The target was a DUF3870 domain-containing protein from Pseudonocardiaceae, possibly one domain of a longer chain. Its binding site combined hydrophobic patches on helices and strands with loops carrying charged residues.

Target sequence: MDARKHMIVVGYAKVPAQSTTHATREFFSISLLVEPPDSRVLAVDSTAATAMAREWLSSLLVGADLTADDAPYLAAVDRNYVGTAAGSIKQAIRDAWRRFPAG

The binder was a nanobody, which started as: QVQLQESGGGLVQAGGSLRLSCAASGSFFSSSTMDWDRQAPGKQRELVATINSFGVEAYADSVKGRFTISRDNAKNTVYLQMNSLKPEDTAVYYCNATRFLGYGGREQYWGQGTQVTVSS

Predicted starting complex, target first:
């Protein structure tokens, strides 16, 4: 990674609380690596708890164009991710697309 | 070494359909993002459709609802079904394969292109 030519775009979502004592909230995040002026995602990392989930998210988002519509990727989460984090994943994807400066 | 060969181009009347195919050699295909790009004379090359290794499809606005990209990993082939063709779809269509290597950048391979001509 070369910080002089790479940009990292981070999307965030709050993780649902498991108890009534949720004074501190965990954030779920997805990090997208791009090399401007190219807006296609080169690499993906996330705070997903398991390596399988992190790899799944990487396979979903690598090659995505951050200047284009995120809808196909959100639909893929709805179709193929079964778990309580699905809403947080979609929120983080949406947040990353929104934060990207060319968009 | 990856080689890509497009086929299925030709002359068609407006409103007609064509199906483009792109056959890839090597083990690279199943892990690649596959794109169809087009270039009309005097214009810049533009992305038409993309399909990632998961099968998630995305399209340029100018072709949404008319074109469909698909892939068959068993045959190392990507397809572009083009319906409701318009004269402005006239271009050389290129298949390309990209493997995104994270911090190592990307590996990208292009076919030679196939001509699509839509007559009015």
């Amino acid at each position: 990674m070369d910080a002089r030519k790479h940009m990292i775009v981070v999307g965030y979502a709050k993780v649902p609380a498991q108890s009534t004592t949720h004074a501190t909230r965990e954030f779920f995040s997805i990090s997208l690596l791009v090399e401007p002026p190219d807006s296609r995602v080169l690499a993906v990392d996330s705070t997903a708890a398991t390596a399988m989930a992190r790899e799944w998210l990487s396979s979903l988002l690598v090659g995505a164009d951050l200047t284009a519509d995120d809808a196909p990727y959100l639909a893929a989460v709805d179709r193929n991710y079964v778990g309580t984090a699905a809403g947080s994943i979609k929120q983080a994807i949406r947040d990353a697309w929104r934060r990207f400066p060319a968009g | 070494q990856v080689q890509l060969q497009e086929s299925g181009g030709g002359l068609v009347q407006a409103g007609g359909s064509l199906r483009l195919s792109c056959a890839a050699s090597g083990s690279f295909f199943s892990s690649s993002t596959m794109d169809w790009d087009r270039q009309a004379p005097g214009k810049q090359r533009e992305l038409v459709a993309t399909i990632n290794s998961f099968g998630v499809e995305a399209y340029a606005d100018s072709v949404k609802g008319r074109f469909t990209i698909s892939r068959d990993n068993a045959k190392n082939t990507v397809y572009l079904q083009m319906n409701s063709l318009k004269p402005e779809d006239t271009a050389v269509y290129y298949c390309n394969a990209t493997r995104f290597l994270g911090y190592g950048g990307r590996e990208q391979y292009w076919g030679q292109g196939t001509q699509v001509t839509v007559s009015s």

Numbering runs sequentially along each chain, not by an antibody scheme. All structures and binding effects here are model predictions, and experiments might show something different.

In the starting complex, the nanobody's CDR2 loop lay against the target's helical residues Trp56, Ser59, Leu60, Pro72 and Tyr73. CDR3 reached the target's strand residues Leu33 and Leu42 and loop residues Met1, Asp38, Val62 and Gly63, while CDR1 met its Arg40. Each variant below was made from the running best and compared with it, and every edit refers to the nanobody.

Tyr103→Asn with Arg106→Thr, both in CDR3, was predicted to be strongly unfavorable. Tyr103 had rested against the target's Met1 and Leu33, and Arg106 had formed a salt bridge with its Asp38. The variant could not be placed reliably on the target. Losing an aromatic ring and a positive charge at once could explain that, though their shares could not be separated.

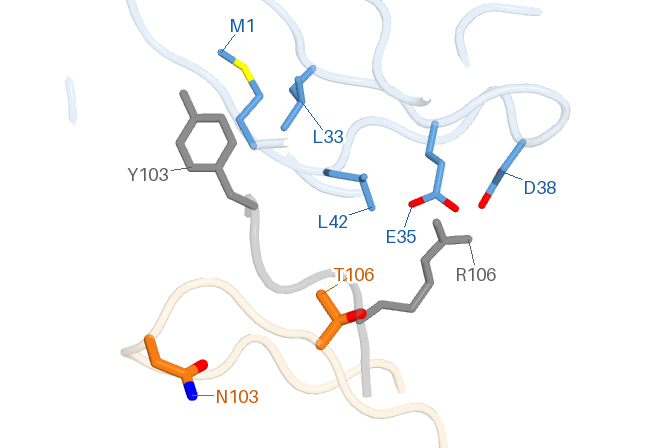
Tyr103→Asn and Arg106→Thr laid onto the earlier pose near the target's Met1, Leu33 and Asp38, with old side chains gray, new ones orange and target residues blue. These views use one predicted model apiece and draw its polar contacts as dashes; the text counts only contacts that most of the models share.

For predicted binding to the target, Thr98→Asn with Gly102→Arg was beneficial, and this CDR3 pair entered the running best. The contacts did not explain the gain. Position 98 had no persistent partner before or after, and Arg102 gave up the backbone hydrogen bond that glycine had made with the target's Leu42.

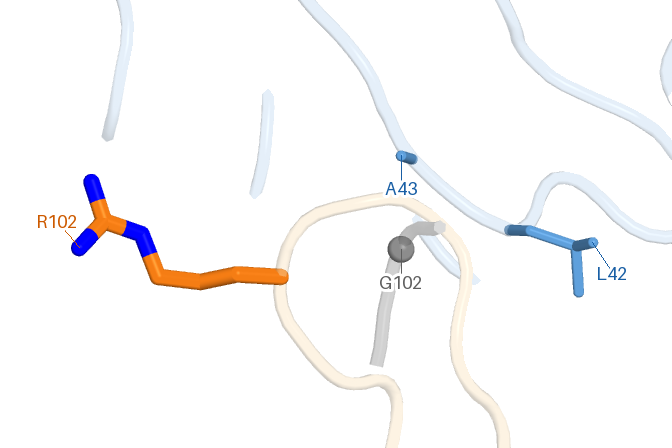
Gly102→Arg beside the target's Leu42 and Ala43.

For the variant with Phe54→Leu and Phe100→Leu, we'd expect binding to be far weaker than the running best's. Phe54 in CDR2 had covered the target's Trp56, Ser59 and Leu60, while Phe100 in CDR3 had nestled against its Leu42, Val62 and Gly63. No convincing complex emerged. Leucine is hydrophobic too, but at least one of these spots seemed to need a broad, flat ring.

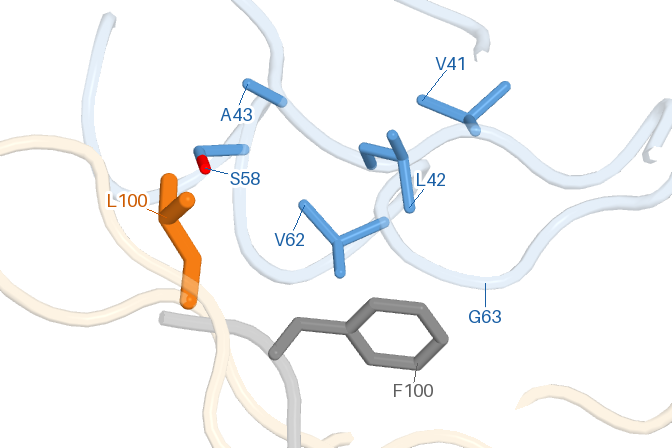
Phe100→Leu among the target's Leu42, Val62 and Gly63.

When Ala58→Thr and Arg106→Tyr were applied, predicted binding went down sharply. Ala58 in CDR2 had only grazed the target's Pro72 and Tyr73. Arg106 had paired with the target's Asp38 and leaned on its Leu42, despite sitting near the like-charged Arg40. The variant's position was uncertain, but tyrosine cannot form a salt bridge with aspartate, which made it the likelier cause.

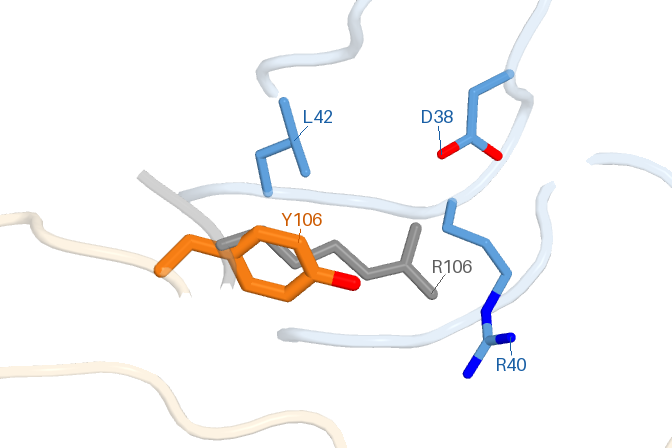
Arg106→Tyr laid onto the earlier pose by the target's Asp38, Arg40 and Leu42.

Met34→Leu with Ala58→Thr came out favorable in the prediction, and both edits were carried forward. Position 34 in CDR1 made no lasting target contact either way, but Thr58 settled against the target's Pro72 and Tyr73, which alanine had hardly reached. The larger, branched side chain plausibly filled a gap, although Leu34 may have helped indirectly. The gain came despite losing a hydrogen bond from the nanobody's Thr50 to the target's Arg40, and a salt bridge from its Lys64 to the target's Asp69.

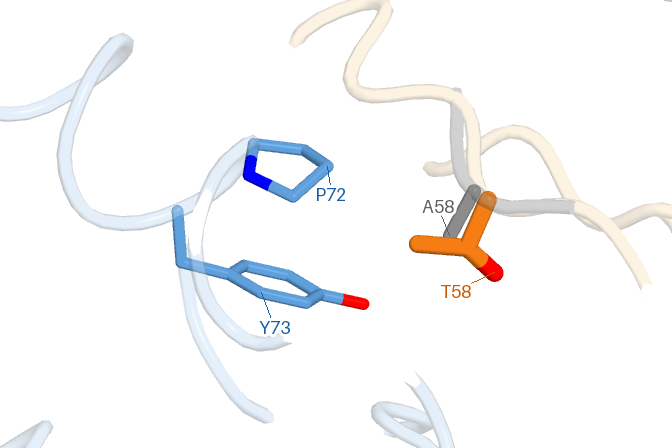
Ala58→Thr next to the target's Pro72 and Tyr73.

For modelled binding, Asp35→Glu with Arg106→Ser was very harmful. Asp35 in CDR1 had formed a salt bridge with the target's Arg40, complementing the one between the nanobody's Arg106 and the target's Asp38. The variant found no dependable placement. One edit lengthened an acid and the other removed a base, so either charge pair could have suffered.

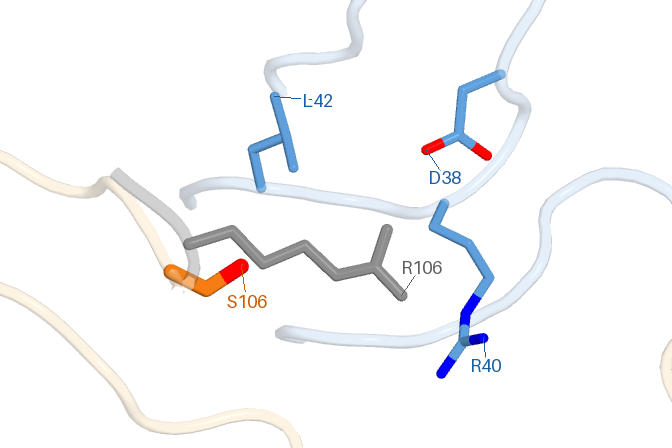
Arg106→Ser laid onto the earlier pose near the target's Asp38, Arg40 and Leu42.

With Asp35→Glu and Asn98→Gln, we'd expect much weaker binding than the running best's. Yet Glu35 kept the salt bridge to the target's Arg40, and Gln98 brushed that arginine just as Asn98 had in the running best. The contacts left the drop unexplained. Each edit added a methylene group, so crowding around Arg40 was one possibility.

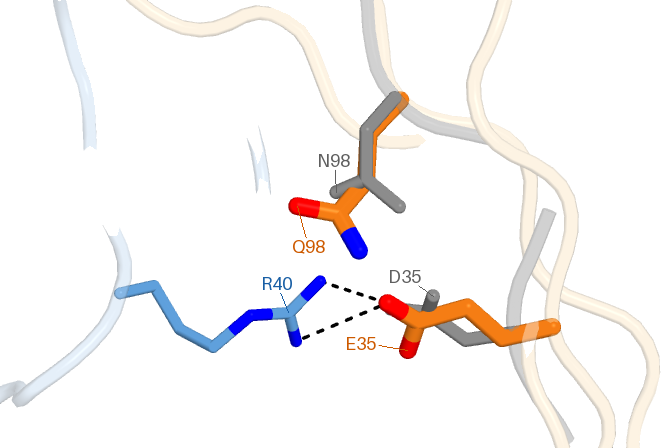
Asp35→Glu and Asn98→Gln around the target's Arg40.

Applying Phe100→Leu and Tyr103→Ser sent predicted binding steeply down. The edits removed the ring lying against the target's Leu42, Val62 and Gly63 and the ring touching its Met1, and no trustworthy bound arrangement remained. Each position had now figured in two large losses, suggesting that CDR3 relied on aromatic surface without showing which ring mattered more.

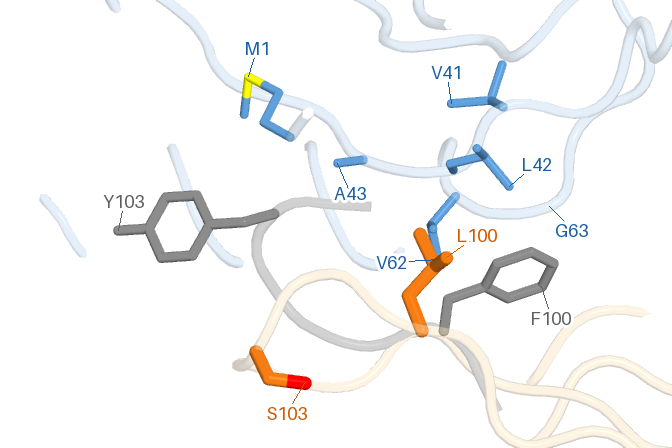
Phe100→Leu and Tyr103→Ser laid onto the earlier pose, with the target's Met1, Leu42, Val62 and Gly63.

Val56→Met, alone in CDR2, was computed to be strongly unfavorable. Valine had sat against the target's Pro72 and Tyr73, and methionine kept those partners while also reaching its Leu60 and Ala76. Touching more of the target was therefore no guide to the outcome. A long, flexible chain may have fitted worse than compact valine, or cost more to hold still.

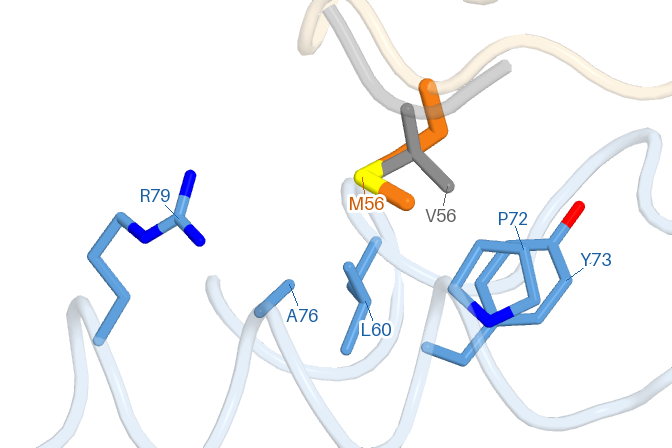
Val56→Met near the target's Leu60, Pro72, Tyr73 and Ala76.

For predicted binding, Thr58→Ala with Asn98→Thr, which restored two starting residues, was harmful. Alanine drew back from the target's Pro72 and Tyr73, and position 98 lost its light touch on the target's Arg40. The polar contacts of the nanobody's Thr50 and Lys64 returned, and its Arg106 no longer sat close to Arg40, but this did not compensate. The result fitted the idea that filling the space at position 58 was worth more than those polar links, though the edit at 98 may have contributed.

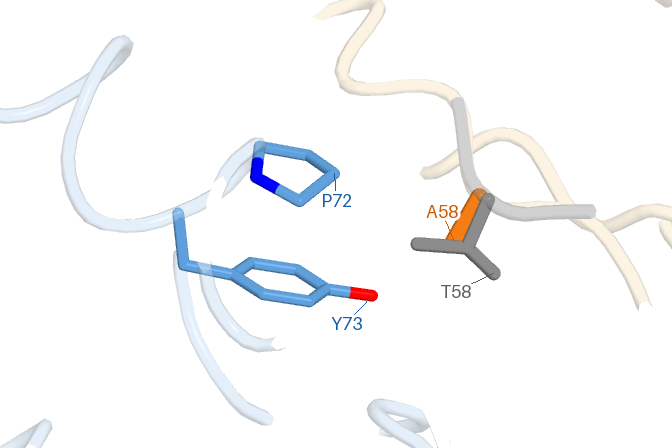
Thr58→Ala beside the target's Pro72 and Tyr73.

For the variant with Asn52→Phe and Phe100→Met, we'd expect binding to fall far below the running best's. Asn52 in CDR2 had made a hydrogen bond to the backbone of the target's Leu60, which a phenylalanine side chain cannot do. Methionine meanwhile replaced the rigid ring against the target's Leu42, Val62 and Gly63. Either change could have been why the complex no longer took a well-defined shape.

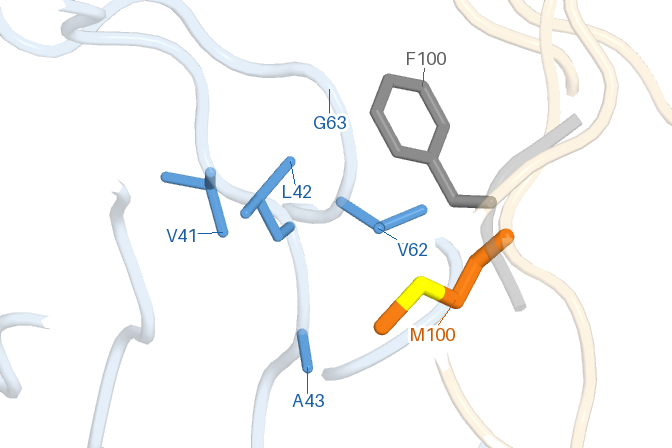
Phe100→Met laid onto the earlier pose among the target's Leu42, Val62 and Gly63.

When Arg106→Asn was applied by itself, modelled binding dropped a long way. The salt bridge with the target's Asp38 disappeared, and contact with its Leu42 dwindled to a graze. Removing the positive charge near the target's Arg40 did not make up for this. Arginine appeared to do two jobs, pairing its charged tip with the acid and laying its long stem against the leucine.

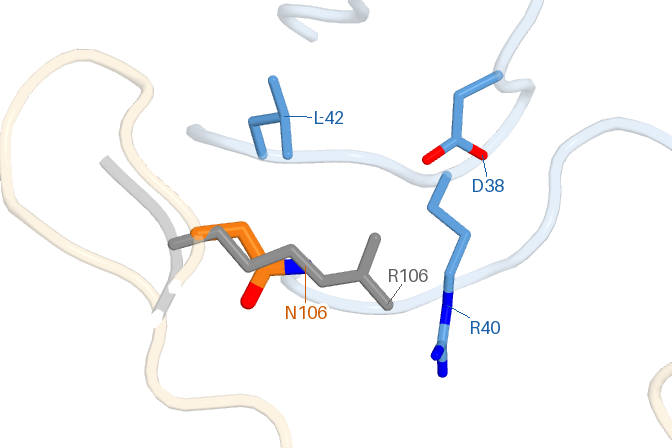
Arg106→Asn near the target's Asp38, Arg40 and Leu42.

Phe54→Leu on its own was predicted to be favorable, and it joined the running best. By this stage Phe54 was contacting the target's Trp56 and Leu60, and leucine kept both while regaining Ser59. The smaller, branched side chain may have fitted the helix surface more closely. This also pointed to Phe100→Leu as the likely problem when the two edits had been combined.

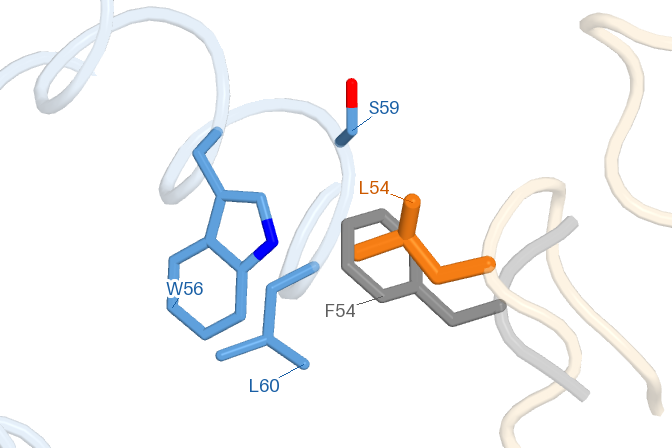
Phe54→Leu against the target's Trp56, Ser59 and Leu60.

For computed binding, Thr50→Asn with Phe100→Met was severely harmful. Met100 held on to the target's Val62 but lost Leu42 and Gly63. In CDR2, Asn50 exchanged threonine's faint contact with the target's Arg40 for a hydrogen bond to its Gly63 backbone. Elsewhere, the nanobody's Thr33 bonded to the target's Val62 backbone, its Asp37 paired with the target's Arg40, and its Leu47 met the target's Asp65. The interface seemed to have shifted, with the new contacts perhaps unable to replace the ring's packing.

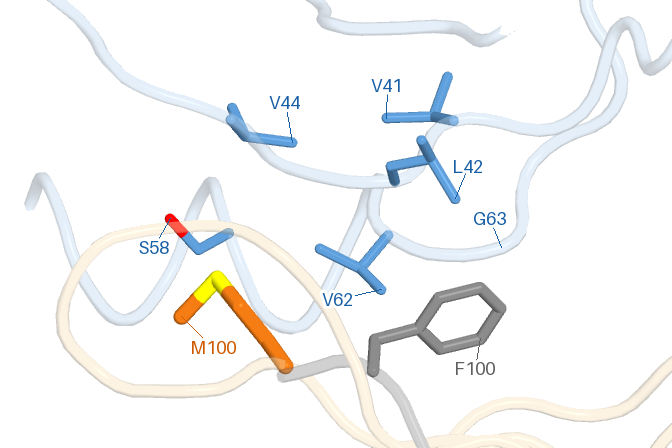
Phe100→Met with the target's Leu42, Val62 and Gly63.

For the Arg106→Tyr variant, we'd expect far weaker binding than the running best's. Without the arginine that had engaged the target's Asp38 and Leu42, no reliable placement was found. This edit alone could thus account for the earlier loss alongside Ala58→Thr, and bulk seemed no substitute for charge.

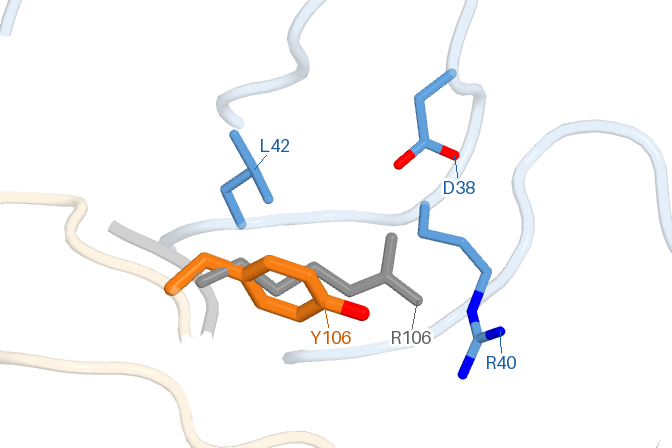
Arg106→Tyr laid onto the earlier pose beside the target's Asp38, Arg40 and Leu42.

With Leu101→Ser and Glu107→Thr applied in CDR3, predicted binding stayed essentially flat, and the edits were not kept. Leu101 had only skimmed the target's Leu42, and serine skimmed Leu42 and Ala43. Position 107 had no stable partner in either form. Both probably lay too far toward the edge of the interface to matter much.

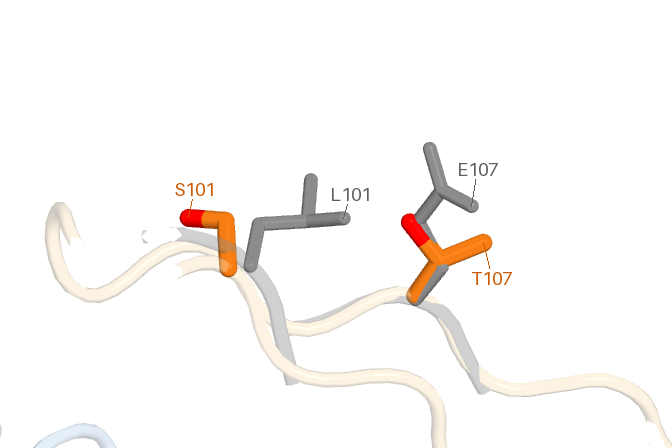
Leu101→Ser and Glu107→Thr, with no target residue close enough to be drawn.

The best design overall carried Met34→Leu, Phe54→Leu, Ala58→Thr, Thr98→Asn and Gly102→Arg. It was predicted to bind far better than the start, with a confidently modelled interface.

Final sequence: QVQLQESGGGLVQAGGSLRLSCAASGSFFSSSTLDWDRQAPGKQRELVATINSLGVETYADSVKGRFTISRDNAKNTVYLQMNSLKPEDTAVYYCNANRFLRYGGREQYWGQGTQVTVSS

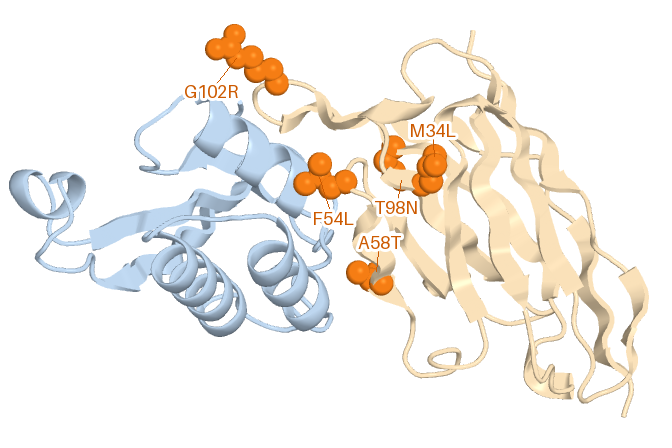
The whole final complex, with the target pale blue, the nanobody pale orange and side chains that differ from the start as orange spheres.

Against this target, the predictions favored a binder with complementary charges for the target's Asp38 and Arg40. That meant arginine at nanobody position 106, long enough to lie against the target's Leu42 as well, and aspartate at 35, although glutamate there was only tried alongside other edits. They also favored keeping Phe100 over the target's Leu42, Val62 and Gly63 and, less certainly, Tyr103 near its Met1.

Along the target's helices, the predictions preferred modest, branched side chains: leucine at nanobody position 54 for the target's Trp56, Ser59 and Leu60, and valine at 56 and threonine at 58 for its Pro72 and Tyr73. The nanobody's Asn52 supplied a hydrogen bond to the target's Leu60 backbone, while positions 101 and 107 looked tolerant. The changes to avoid were neutral residues at 106, methionine at 56 and, probably, leucine or methionine at 100. Extra contacts alone did not make a design better in these predictions.